The target is a bacterial MoaD/ThiS family protein: MNDTVDQTVEVKVELFGRARIAADRREVTVVVPNRAGARDVAAALLESCPELEGLAVLEDGSGLLESYTLNLNGTTFIGESPVPIEPGDTLLLFSSQAGG

The starting antibody Fv, with heavy (H:) and light (L:) chains each numbered sequentially and target residues left unprefixed: VH: DVQLQESGPSLVKPSQTLSLTCSVTGDPSLIDHLSWIRKFPGNRLEYMGYVLDSGVTIYNPSLKSRISITRDTSKNQYYLDLNSVTTEDTATYYCANDDLDYWGQGTLVTVSA VL: DIVLTQSPATLSVTPGNSVSLSCRASQSVYENFHWYQQKSHESPRLLIKYTSTLESGIPSRFSGSGSGTDFTLSINSVETEDFGMYFCQQDEYLPPTFGGGTKLEIK

Backbone model:
Amino acid sequence: MNDTVDQTVEVKVELFGRARIAADRREVTVVVPNRAGARDVAAALLESCPELEGLAVLEDGSGLLESYTLNLNGTTFIGESPVPIEPGDTLLLFSSQAGG
Amino acid sequence: DVQLQESGPSLVKPSQTLSLTCSVTGDPSLIDHLSWIRKFPGNRLEYMGYVLDSGVTIYNPSLKSRISITRDTSKNQYYLDLNSVTTEDTATYYCANDDLDYWGQGTLVTVSA
Amino acid sequence: DIVLTQSPATLSVTPGNSVSLSCRASQSVYENFHWYQQKSHESPRLLIKYTSTLESGIPSRFSGSGSGTDFTLSINSVETEDFGMYFCQQDEYLPPTFGGGTKLEIK
């Protein structure tokens, strides 16, 4: 019997640029809901890697800075609307030039 | 210690697919992610893309419709395919680790009729 | 893409003199900035990472400085083995980009 309401999953977040420097590592493992949006990932990042506060993650922990982009598996942009996250997925966190 | 070496054809005709292999010897644990970079005549360097240890790829947008980077972890080999080449794809092609501190020796590929 | 502009394109120097090579980024890349050397018929070699950190095995006559958009590679007392191409590179923004190079040649 699977009760999916509070399920979480461990995923890798690959870090680029200043986030990689601040974390002093290429990737971090975070725990997110099995349906997650950018806010969920930001909160999980702050918990696992507080060095990202005020850099990639807003100082209040409510989301990512506007200059950061979150991508699932190199194929799907993650914004406000949650998407399915499965074991073995990789999230990419990188700086983007001026957003659209 | 790790060594990288590119291999493949040195001459490719326009409209064909350029296919290269990067072979990793030594300690493959030193290669988490593998990058492909090319240097054009006139010394301009271009980062083409890379593949993560998970198999996820990240490509330079200028190439994304033509490029494929893959790997075979059982052989410690990485592959570059570049489709529909033109003479402007003539370059020396390098593989390198993610931090770009280990590079292969490079292989010149000429695209010519 | 982030454009890196290197100057001068060619720099002629007598061995024993010191030189500085310049690289300017089209927008801030913070300290995510690196320098490479490439001699004829060789692969690029990392010299300086993160603006100013000397890579292991690189002679101490090389140094890097700068921040944001303006970066400098300095070579004290150039030796004959130092002649070749020098490239700057940023990896704050994807895709990573390289400068157009400075050729260091004997005067």

Every structure and outcome here is a computer prediction, and none has been measured in an experiment.

What does H:I58Y, in CDR-H2, do to the starting design? It ranks far lower. The isoleucine rests against F16 and L92, whereas with tyrosine the model cannot place the antibody reliably. A long, rigid ring may not fit where a compact branched side chain does. The starting design remains the template, the best so far, on which the next step builds.

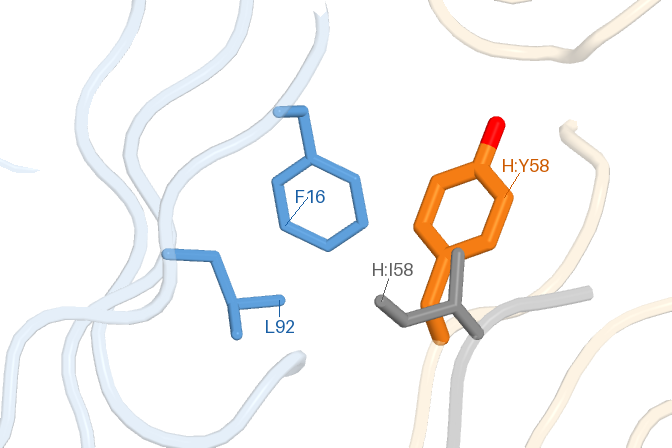
H:I58Y beside F16 and L92, with the old side chain gray, the new one orange and target residues blue. Only one of the repeated predictions is pictured each time, with dashes for its possible hydrogen bonds; the text follows the consensus of the predictions, so the two can differ.

How does H:H33Q + L:Y30K, in the first CDR of each chain, fare? The modelled interface deteriorates sharply, and neither mutation is kept. H:H33 lies against E14 and hydrogen-bonds to it, while L:Y30 leans on R18. The variant has no dependable pose. Lysine could repel R18, but this step cannot separate the two effects.

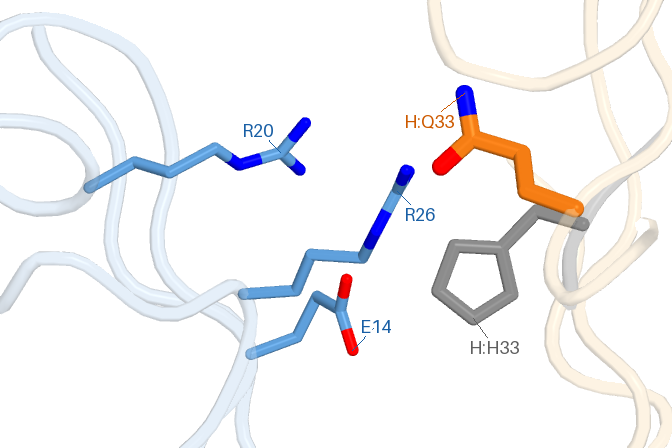
H:H33Q with E14, R20 and R26, overlaid on the template's pose.

What about H:D32N + H:Y50T, in CDR-H1 and CDR-H2? The ranking is essentially unchanged, so the template stays. Asparagine still touches R26 but gives up the aspartate's salt bridge, and threonine loses the tyrosine's contact with F16. Neither original contact seems indispensable, although opposing effects could be cancelling.

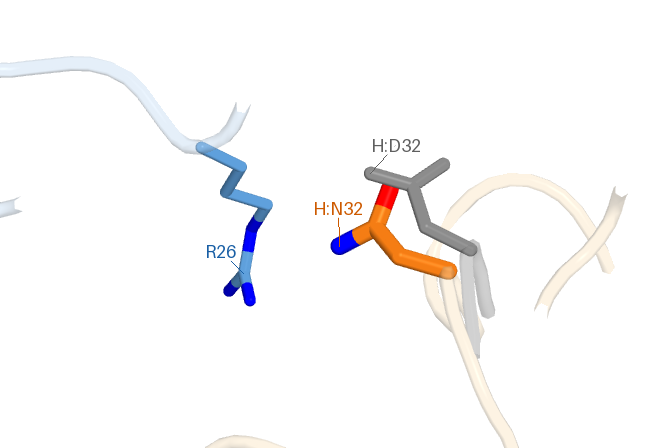
H:D32N next to R26.

Does L:L94R, in CDR-L3, change the prediction? It is predicted to improve binding and enters the template. Arginine lies against F16 and F94 just as leucine does, plausibly using the hydrocarbon part of its side chain. Elsewhere, H:I58 reaches F94 and L:E31 reaches I21, while packing of H:H33 on E14 and L:N32 on G17 is lost, as is a backbone hydrogen bond from L:D1 to Q97. The gain may come from this resettling, since no salt bridge to the new charge appears.

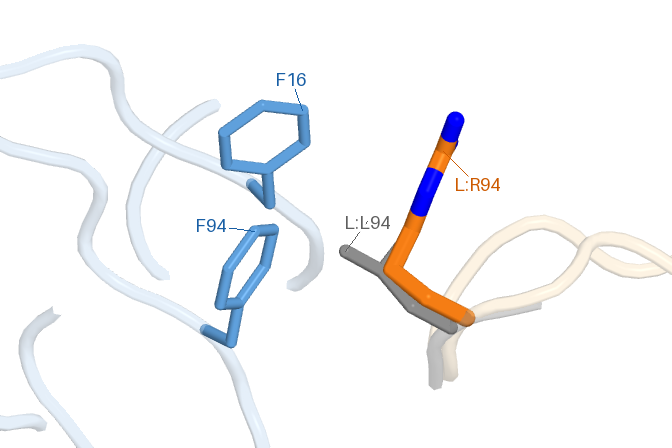
L:L94R with F16 and F94.

Where does H:L52Y + L:E92Y, in CDR-H2 and CDR-L3, rank? Far below the template, and the pair is dropped. H:L52 sits against E14. L:E92 touches G17 and R18, forms a salt bridge with R18, and hydrogen-bonds to both S95 and the R18 backbone. With two tyrosines, the model finds no convincing arrangement. Losing the glutamate's network is a plausible cause, but the heavy-chain mutation may also contribute.

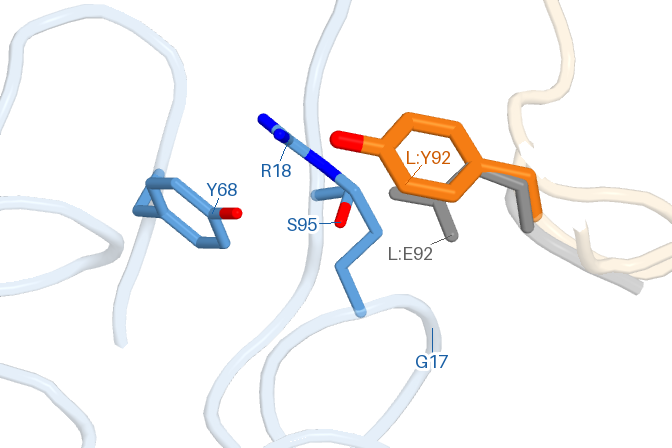
L:E92Y with G17, R18, Y68 and S95, overlaid on the template's pose.

What follows from L:Y93Q, in CDR-L3? The design is less likely to bind, by the model, so tyrosine stays. Its ring covers S95 and S96, while glutamine touches Q97 instead, and neighboring L:E92 loses its salt bridge with R18. The broad ring may help hold the loop where the glutamate can reach its partner.

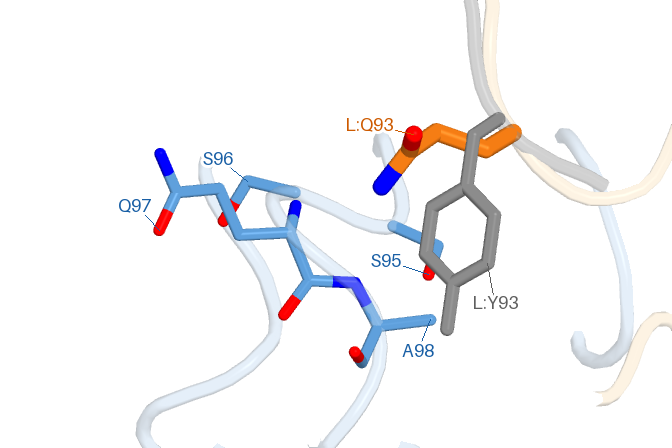
L:Y93Q alongside S95, S96, Q97 and A98.

How does the model judge L:Y30I, in CDR-L1? It ranks much worse and is discarded. Isoleucine touches R18 as tyrosine does. L:E31 leaves I21, and L:D1 regains its hydrogen bond to Q97, but these shifts hardly explain so large a fall. One possibility is that arginine's flat, charged end prefers an aromatic face to an aliphatic surface.

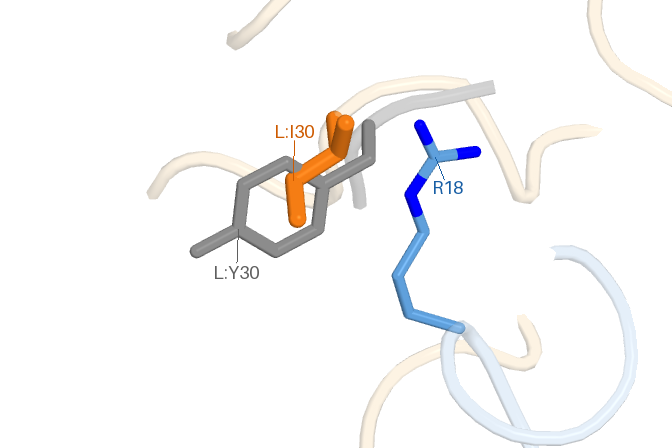
L:Y30I beside R18.

And L:Y30D, at the same position? The modelled interface deteriorates, and the template is unchanged. Aspartate keeps contact with R18 and even adds a salt bridge, while L:E31 again loses I21. Charge pairing apparently repays only part of what the ring supplies, which would fit the milder loss here than with isoleucine.

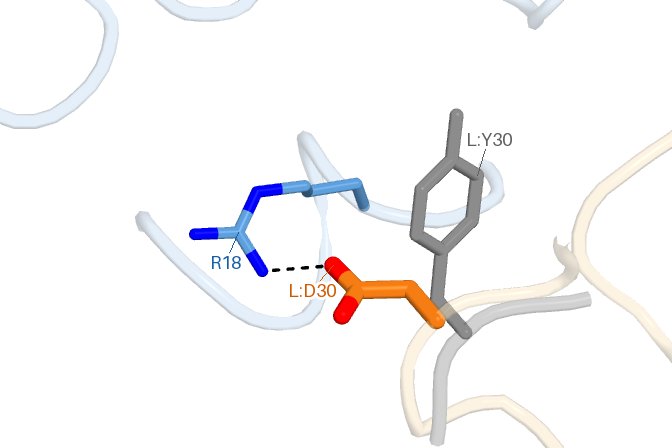
L:Y30D beside R18.

What is the effect of L:E92P, in CDR-L3? It is predicted to impair binding severely and is set aside. The glutamate's bonds to R18 and S95 give way to a complex with no trustworthy pose. Proline has neither a charge nor a side chain that can hydrogen-bond, and it constrains the backbone. This mutation stands alone, so it shows that the position is sensitive, though loop shape may matter as well as lost bonds.

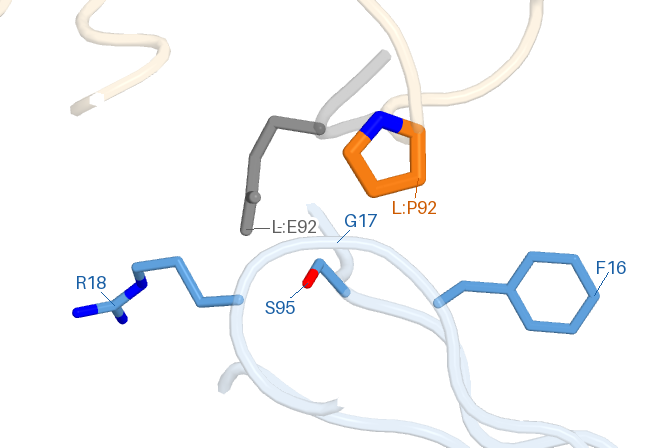
L:E92P with F16, G17, R18 and S95, overlaid on the template's pose.

How does H:D98S, in CDR-H3, compare with the template? It ranks lower, so aspartate is retained. The carboxylate forms salt bridges with R20 and R26, whereas serine manages only a hydrogen bond to R26. A negative charge between the arginines seems to suit this patch better than a small neutral group.

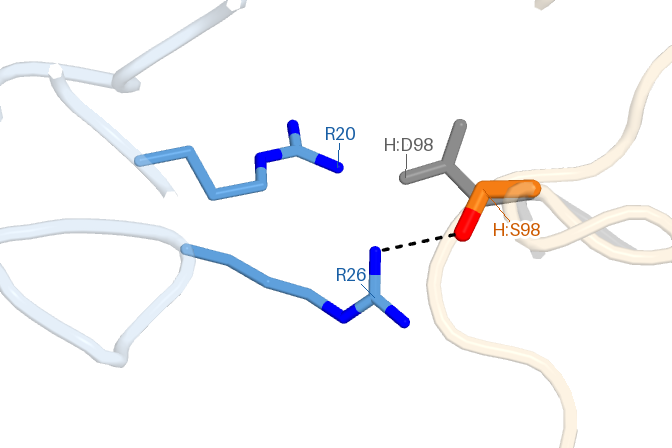
H:D98S with R20 and R26.

What happens with H:I58F, in CDR-H2? The design is far less likely to bind, by the model, and isoleucine stays. In this template it contacts L92 and F94, but phenylalanine makes no lasting contact with the target, and L:E31 slips off I21. Since phenylalanine lacks a hydroxyl, the earlier trouble with tyrosine probably reflects the ring's shape more than its polarity.

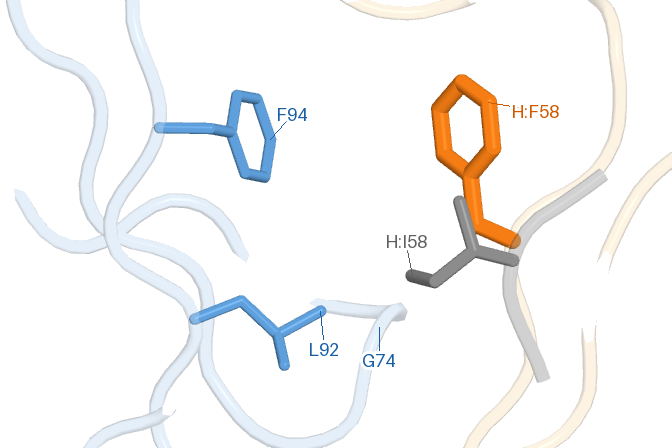
H:I58F near G74, L92 and F94.

What does L:R94G, in CDR-L3, bring? A lower ranking, and it is not adopted. Glycine loses the arginine's contacts with F16 and F94. L:N32 now packs and hydrogen-bonds at G17, while L:E31 loses I21. The position seems to need a side chain that reaches the aromatic surface, and glycine may also loosen the loop.

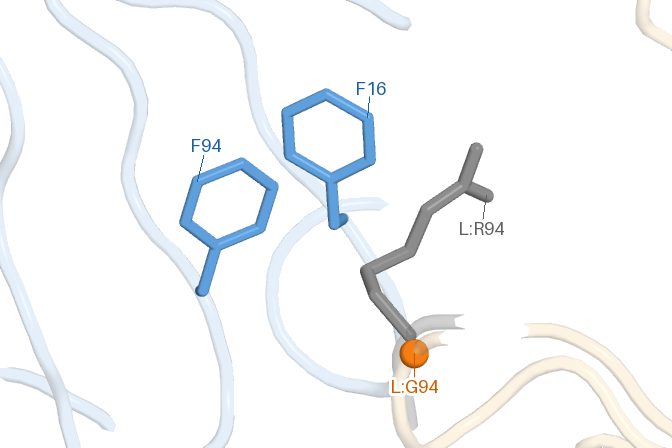
L:R94G with F16 and F94.

How does H:Y50F, in CDR-H2, turn out? The modelled interface improves, and the mutation joins the template. The ring still meets F16, H:I58 gains a contact with G74, and L:R94 lets go of F16. Only a hydroxyl is removed, so this greasy patch may favor a fully nonpolar ring. Threonine, tried earlier with H:D32N, also lacks tyrosine's ring hydroxyl but does not reach F16 and brings no net gain in that pair.

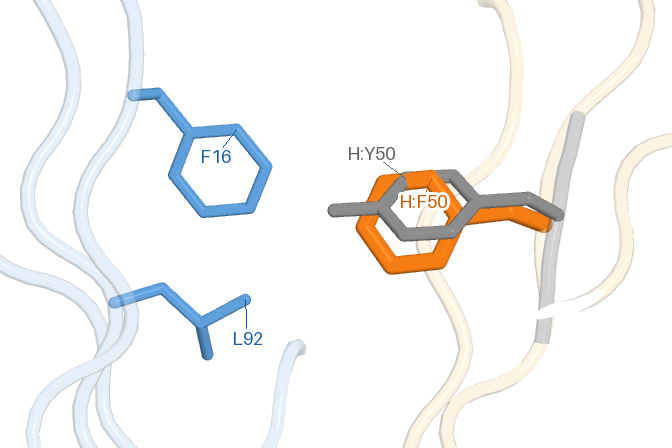
H:Y50F with F16 and L92.

What does the model make of L:D91L, in CDR-L3? It ranks far worse and goes no further. The aspartate only grazes G17, yet with leucine the antibody's placement becomes uncertain. Target contacts do not explain this; the aspartate may support the loop's shape or the pairing of the two chains.

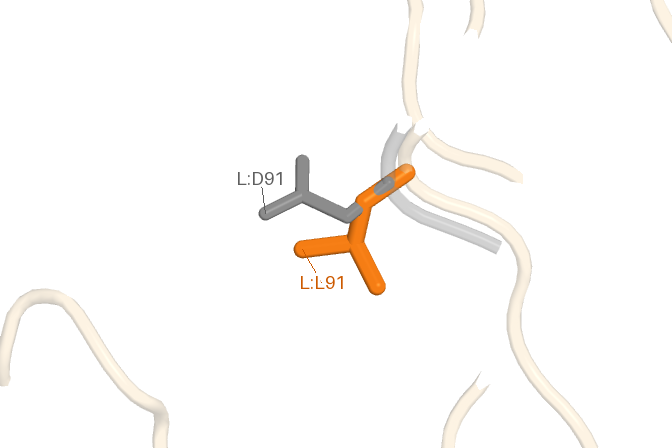
L:D91L overlaid on the template's pose, with no target residue near enough to be drawn.

How does L:N32L + L:R94N, in CDR-L1 and CDR-L3, perform? The pair is predicted to improve binding, and both mutations enter the template. L:N32 touches I21, whereas leucine spreads across G17, R18 and I21, although L:E92 no longer packs on G17. At L:94, asparagine keeps the arginine's contact with F94. Broader nonpolar packing by leucine is an appealing explanation, but neither mutation is tested alone, so the credit belongs to the pair.

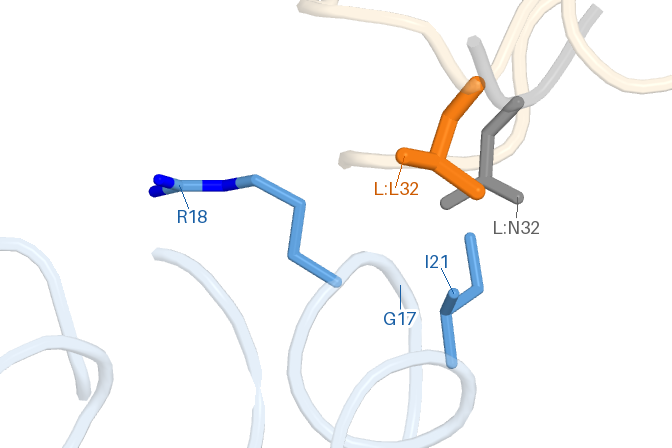
L:N32L with G17, R18 and I21.

What does H:I58Y do in the present template? It ranks lower, and isoleucine is kept. Tyrosine holds on to F94 but loses L92. H:F50 also leaves L92, H:V56 moves onto it, and H:D32 comes close to the like-charged E14. The penalty is smaller than in the starting design, so the surroundings matter, but the ring still appears to disturb the packing around L92.

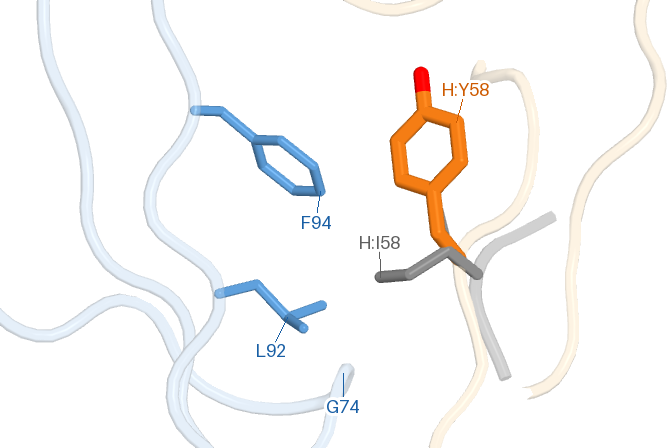
H:I58Y near G74, L92 and F94.

The best design overall differs from the start by H:Y50F + L:N32L + L:L94N, ranks far higher, and has a confidently predicted interface: VH: DVQLQESGPSLVKPSQTLSLTCSVTGDPSLIDHLSWIRKFPGNRLEYMGFVLDSGVTIYNPSLKSRISITRDTSKNQYYLDLNSVTTEDTATYYCANDDLDYWGQGTLVTVSA VL: DIVLTQSPATLSVTPGNSVSLSCRASQSVYELFHWYQQKSHESPRLLIKYTSTLESGIPSRFSGSGSGTDFTLSINSVETEDFGMYFCQQDEYNPPTFGGGTKLEIK

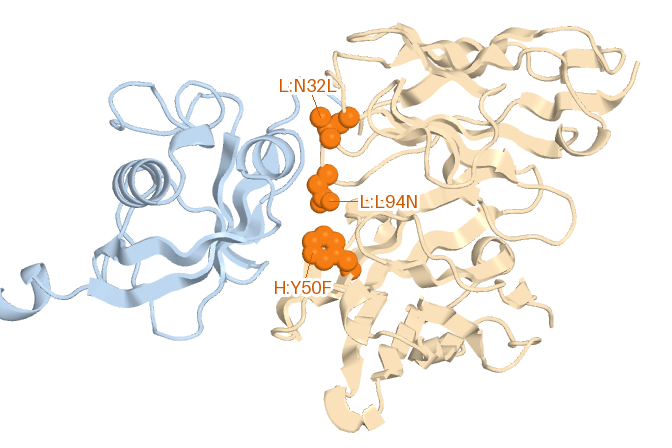
The whole final complex, with the target pale blue, the antibody pale orange and side chains that differ from the start as orange spheres.

What, then, does this target want from a binder? On the nonpolar surface of F16, L92 and F94, the predictions favor phenylalanine at H:50 and compact isoleucine at H:58, where aromatic rings rank worse each time. L:94 should have a side chain that reaches F94: arginine outranks both leucine and glycine, and asparagine serves alongside L:L32, which covers G17, R18 and I21.

Around R18 and S95 to Q97, the model favors glutamate at L:92 for its salt bridge and hydrogen bonds, with tyrosines at L:30 and L:93. At R20 and R26 it favors negative charge, especially H:D98, which is joined by H:D99 and the seemingly more replaceable H:D32. H:H33 and H:L52 touch F16 and E14 respectively in the best design, but are only ever changed in pairs, so their own requirements remain open.

The predictions argue against trading those tyrosine rings for smaller side chains, even to gain a salt bridge, and against proline at L:92, glycine at L:94 or serine at H:98. They also favor leaving L:D91 in place, since a residue can matter while scarcely meeting the target.